# Replacements in a minibinder against Cmr5

The target was the CRISPR type III-B/RAMP module-associated protein Cmr5 from Thermosipho.

Target sequence: MKNLEASINKTSFEIAEYLENENNINKMLGVLSNYGVYALWIFSKKILKDEKNKEFWNKIFNGLEELIISFGILDKNDKGLSEKSFEKLSEDLEKVLFFKDVLEKVLVYSRYHVKAMDKGKNGGE

Starting binder sequence: SDKEKDIKEALKLAKKLGKSGKLSQSEVIGVIKVLKDFDFDEDDIKGLDDDDKKLYKAIMKLIKAVKSGDKKAIEKAYDEFLDLD

Nothing was measured at the bench; every structure and every effect on binding was a model's prediction.

## 1. A10N

The predicted grip of A10N neither tightened nor loosened against the reference, meaning the best design so far, here the starting binder. In helix 1, binder A10 packed against target I42 and hydrogen-bonded to target Y38 through its backbone. Asparagine also packed against I42 and hydrogen-bonded to Y38, which may explain the tie. Alanine stayed.

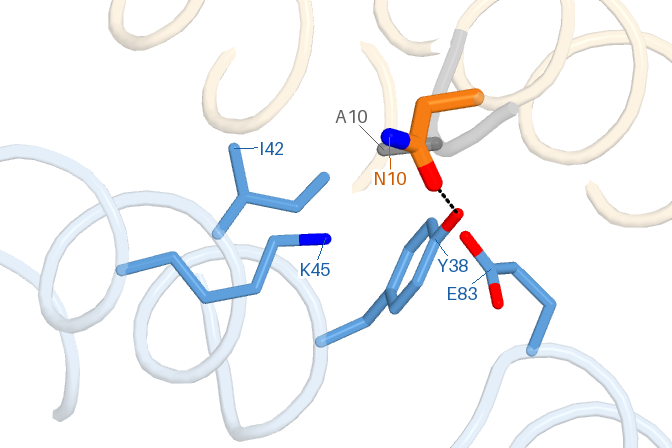
A10N beside target Y38, I42, K45 and E83, with the old side chain gray, the new one orange and target residues blue. Here and below, any dashes link polar atoms that lie close in one sampled model; the text counts only contacts that most of the models share.

## 2. L35F

The predicted outcome for L35F was a loss. Binder L35, in helix 2, had rested on target I42, whereas the mutant could not be placed reliably. A rigid aromatic ring may have been too bulky for that spot.

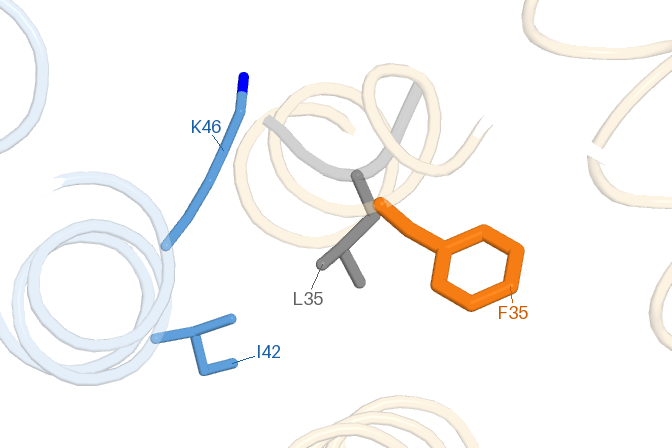
L35F with target I42 and K46.

## 3. G30E

Modelling G30E suggested poorer binding. Binder G30, in helix 2, had only grazed target Y35, and the mutant's position was uncertain. Glycine lets a helix approach its partner closely, so a long, charged side chain may have lacked room.

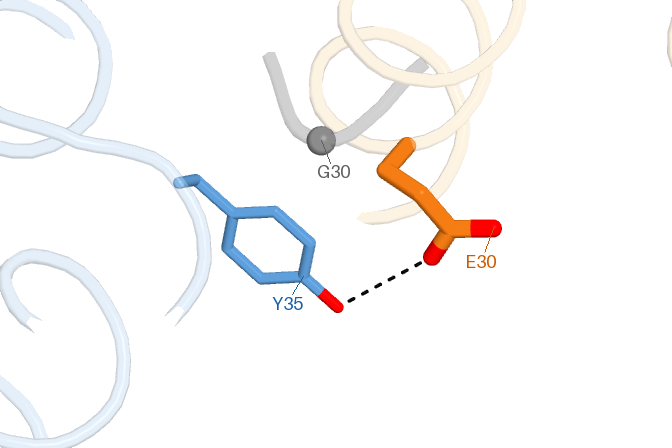
G30E beside target Y35.

## 4. E9H+A10M+L17F+E27P

The computed grip of E9H+A10M+L17F+E27P loosened. Binder E9 had sat near the like charge of target E83, A10 against target Y38 and I42, and L17 against target E87 and S90, while binder E27 had brushed target Y35 and G36. No dependable complex emerged. Proline may have disturbed helix 2, outweighing any relief of repulsion, but no replacement could be blamed alone.

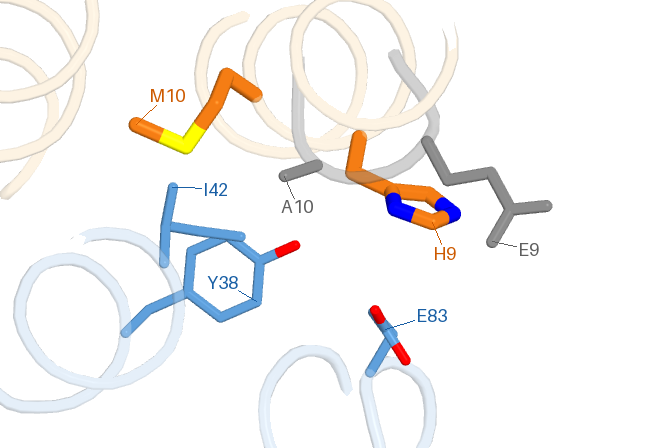
E9H and A10M with target Y38, I42 and E83.

## 5. K36L

K36L came out as a predicted loss. Binder K36, in helix 2, had no consistent target partner, and the mutant found no clear placement, so the contacts did not explain the result.

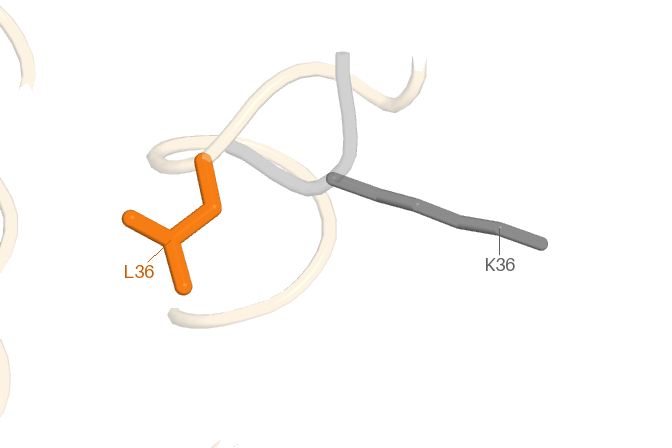
K36L laid onto the reference's pose, with no target residue near enough to draw.

## 6. A10L+V28F+V31F+L35Y

Calculations on A10L+V28F+V31F+L35Y pointed to poorer binding. Binder A10 and L35 had met target I42, binder V31 had lain against target Y38 and A39, and binder V28 had lacked a regular partner. All four side chains grew, and the pose became uncertain, perhaps through crowding of a snug interface.

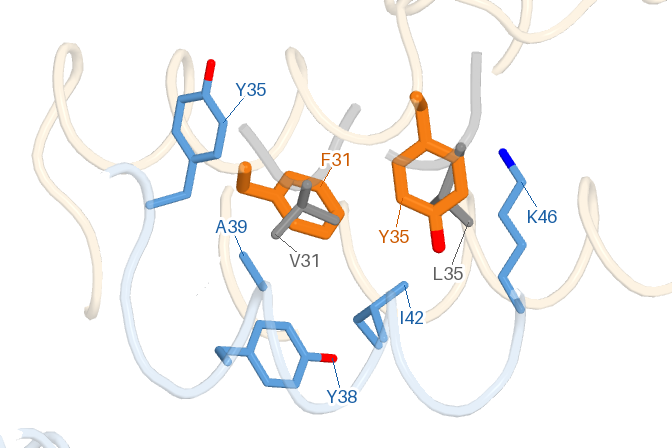
V31F and L35Y laid onto the reference's pose, with target Y35, Y38, A39, I42 and K46.

## 7. A10L

The modelled grip of A10L alone was about unchanged. The pose was too uncertain to show whether leucine kept alanine's contacts with target Y38 and I42. The tie hinted that the previous loss involved the other three replacements. The starting binder remained the reference.

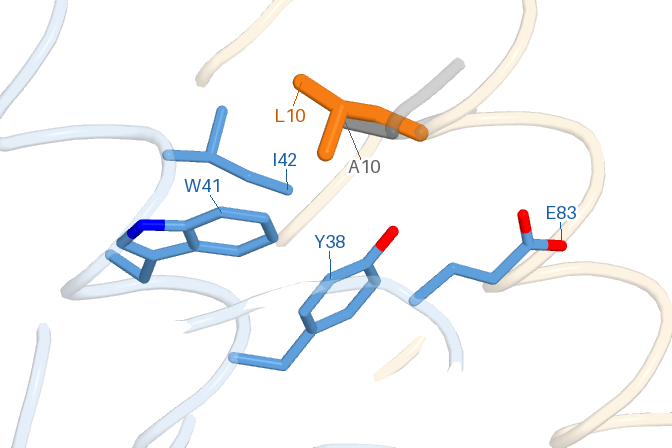
A10L with target Y38, W41, I42 and E83.

## 8. L13F

The predicted outcome for L13F was a gain, and it became the reference. In helix 1, binder L13 had packed against target Y38 and E83; phenylalanine kept both and reached F86 and E87. Its broad ring probably filled the space by the two target aromatics more completely.

Elsewhere, binder F38 gained contact with target F43. Binder D39 packed against target K46 and formed a salt bridge with it, while binder D37 stopped packing there.

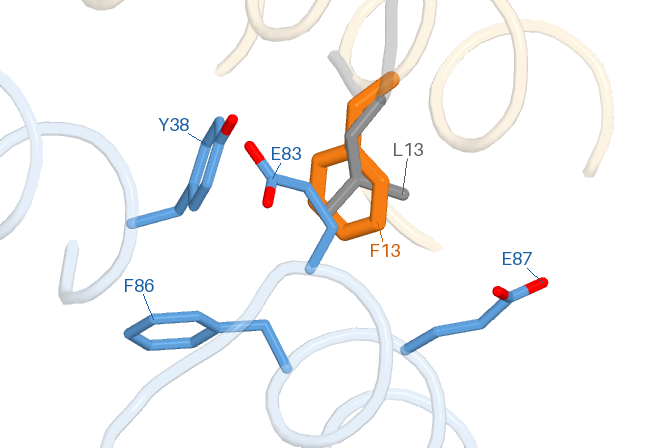
L13F with target Y38, E83, F86 and E87.

## 9. L17M

Modelling L17M suggested better binding, and it was carried forward with F13. In the reference, binder L17 of helix 1 only skimmed target E87 and S90, whereas methionine settled against target F86 and E87. Its flexible, unbranched chain plausibly reached a surface that leucine could not.

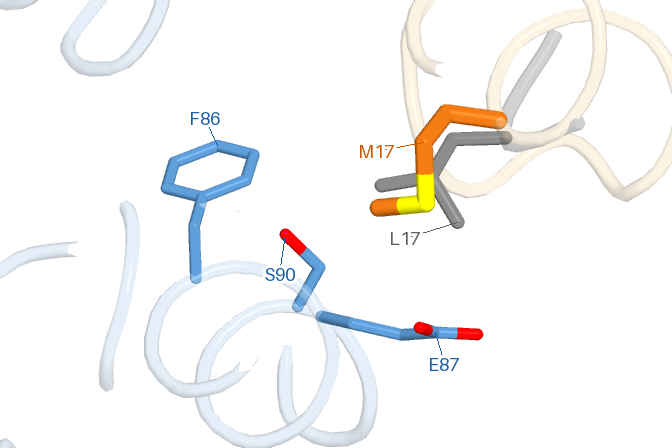
L17M with target F86, E87 and S90.

## 10. V31L

The predicted grip of V31L loosened sharply. Binder V31, in helix 2, had nestled against target Y38 and A39, and the mutant had no trustworthy pose. Leucine is also hydrophobic but is one carbon larger and branches farther out, so the loss suggested a tight constraint on shape.

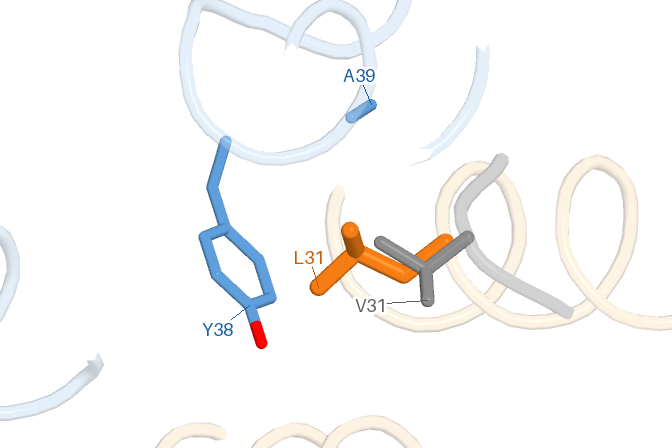
V31L with target Y38 and A39.

## 11. D6E+S20K+L23F+S26T

The computed outcome for D6E+S20K+L23F+S26T was a gain, and all four replacements joined the reference. In helix 1, binder D6 and S20 had lacked steady partners; now E6 grazed target K45 and K20 formed a salt bridge with target E87. In the binder's loop, L23 had leaned on target F86, whereas F23 leaned on target Y38. Binder T26 in helix 2, like serine before it, only brushed target N34 and Y35.

The new charge pair and aromatic contact were the likeliest contributors, though neither was tested alone.

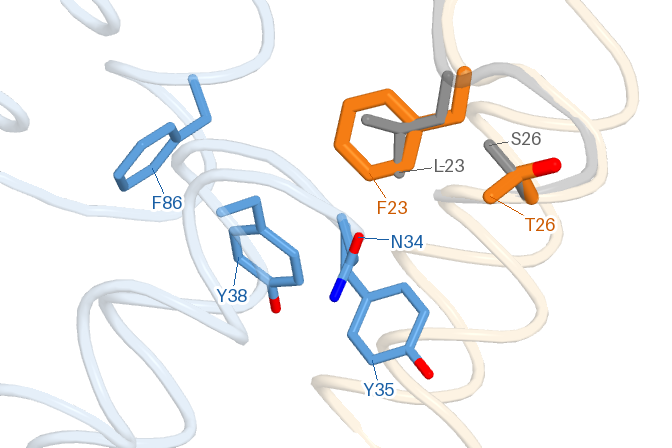
L23F and S26T with target N34, Y35, Y38 and F86.

## 12. F13A+K20Y+T26S+E27Q

Calculations on F13A+K20Y+T26S+E27Q indicated far poorer binding. The binder lost the ring that had spanned target Y38, E83, F86 and E87, along with the K20 charge that had paired with E87, and could no longer be placed reliably. Those removals probably mattered more than the changes at its lightly engaged positions 26 and 27, but the effects were not separated.

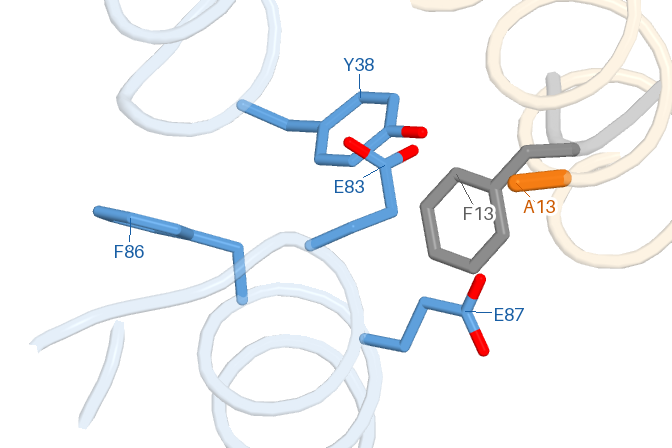
F13A with target Y38, E83, F86 and E87.

## 13. V31F

The modelled grip of V31F loosened greatly. Binder V31's fit against target Y38 and A39 gave way to an uncertain pose. Both larger hydrophobic residues had now fared badly here, strengthening the inference that space was limited.

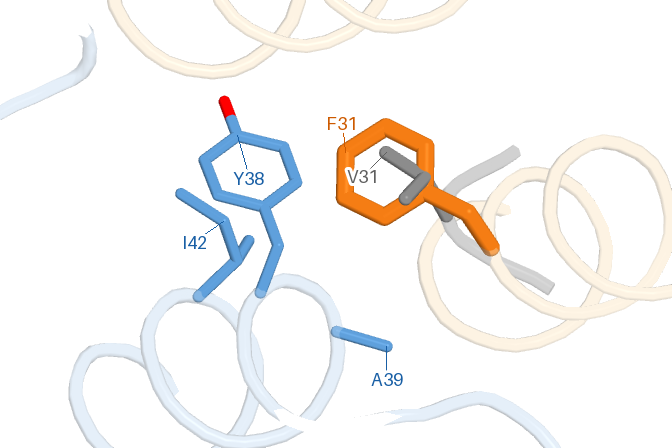
V31F with target Y38, A39 and I42.

## 14. F13D

The predicted outcome for F13D was a large loss. Binder F13 had covered target Y38, E83, F86 and E87, and no clear complex emerged with aspartate. The short acidic side chain probably gave up that packing while also repelling the two glutamates.

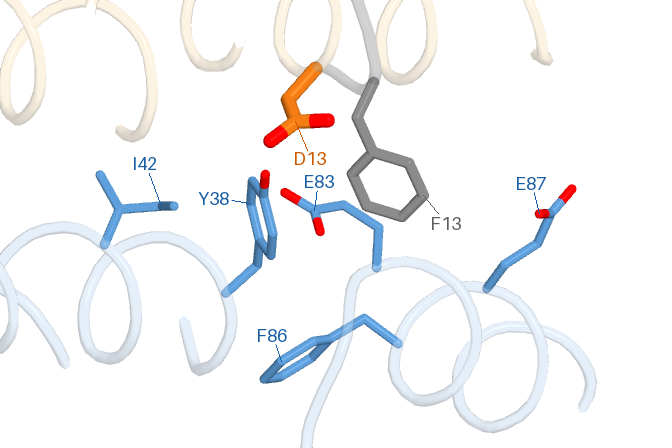
F13D laid onto the reference's pose, with target Y38, I42, E83, F86 and E87.

## 15. Q25K

Modelling Q25K suggested essentially unchanged binding, so glutamine stayed. Neither residue at this position in binder helix 2 made lasting contact with the target, apparently leaving the added charge without a partner.

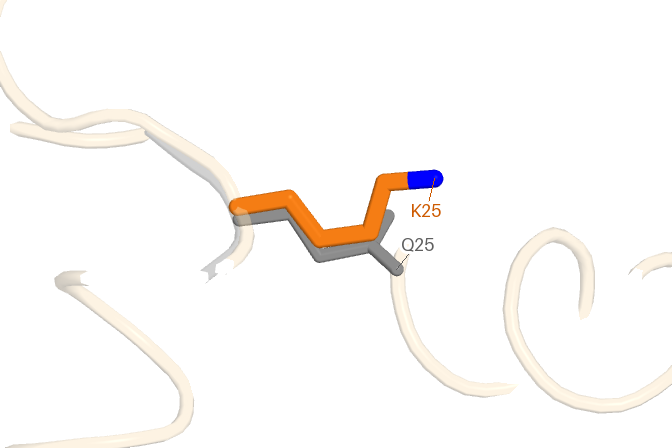
Q25K, with no target residue near enough to draw.

## 16. K33R

The computed grip of K33R neither tightened nor loosened, and lysine was kept. In binder helix 2, both residues made only glancing contact with target Y35. Exchanging one long positive side chain for another seemed to matter little there.

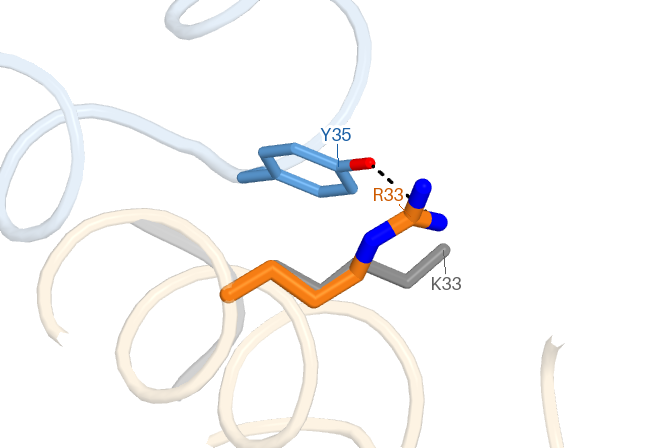
K33R beside target Y35.

## 17. F13I+M17K+T26W+E27I

F13I+M17K+T26W+E27I came out as a large predicted loss. Binder F13 had spanned target Y38, E83, F86 and E87, and binder M17 had rested on E87, while binder T26 and E27 had skimmed the region around target Y35. The mutant's placement was unresolved. Losing the ring fitted the earlier results at position 13, although the other three replacements could also have contributed.

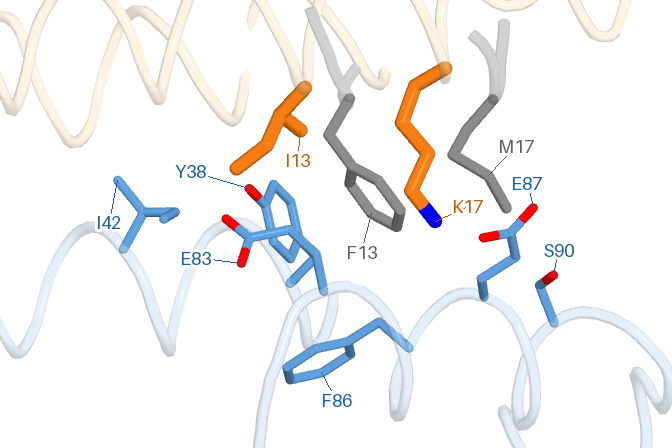
F13I and M17K laid onto the reference's pose, with target Y38, I42, E83, F86, E87 and S90.

## 18. L35I

Calculations on L35I suggested about the same binding, so leucine stayed. Binder L35 had packed against target I42, while isoleucine touched target I42 and K46 only lightly. The position appeared to tolerate a reshaped side chain of equal size better than a larger ring.

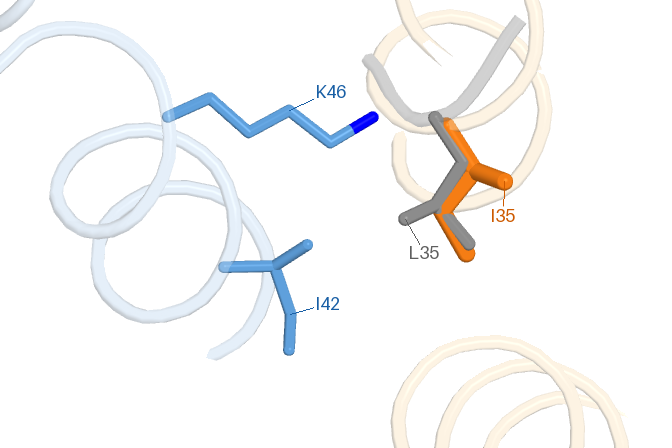
L35I with target I42 and K46.

## The final design and what the target wants

The best design carried D6E+L13F+L17M+S20K+L23F+S26T. It was predicted to bind far better than the start, with a confidently modelled interface.

Final binder sequence: SDKEKEIKEALKFAKKMGKKGKFSQTEVIGVIKVLKDFDFDEDDIKGLDDDDKKLYKAIMKLIKAVKSGDKKAIEKAYDEFLDLD

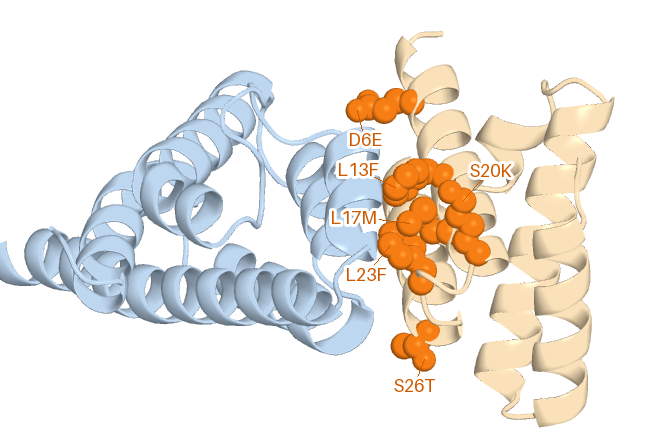
The whole final complex, with the target pale blue, the binder pale orange and side chains that differ from the start as orange spheres.

Along binder helix 1, the predictions favored an aromatic ring at position 13, spanning target Y38, E83, F86 and E87, and a flexible methionine at 17 against E87. Positive charges at binder K16 and K20 paired with that same glutamate. In the loop, binder K22 rested on target S90 and binder F23 on target Y38, though K20 and F23 were favored only as part of a group.

Along helix 2, they favored compact hydrophobic side chains: valine at binder 31 against target Y38 and A39, and leucine or isoleucine at binder 35 beside target I42. Binder V34 met target V31, I42 and F43, and binder F38 met target F43 and K46, but neither was varied.

The predictions argued most strongly against enlarging binder V31 or trading F13's ring for an acid, and also against phenylalanine at 35, glutamate at 30 and leucine at 36. Added bulk appeared to help near target F86 and E87, but to hurt where helix 2 already lay close to the target.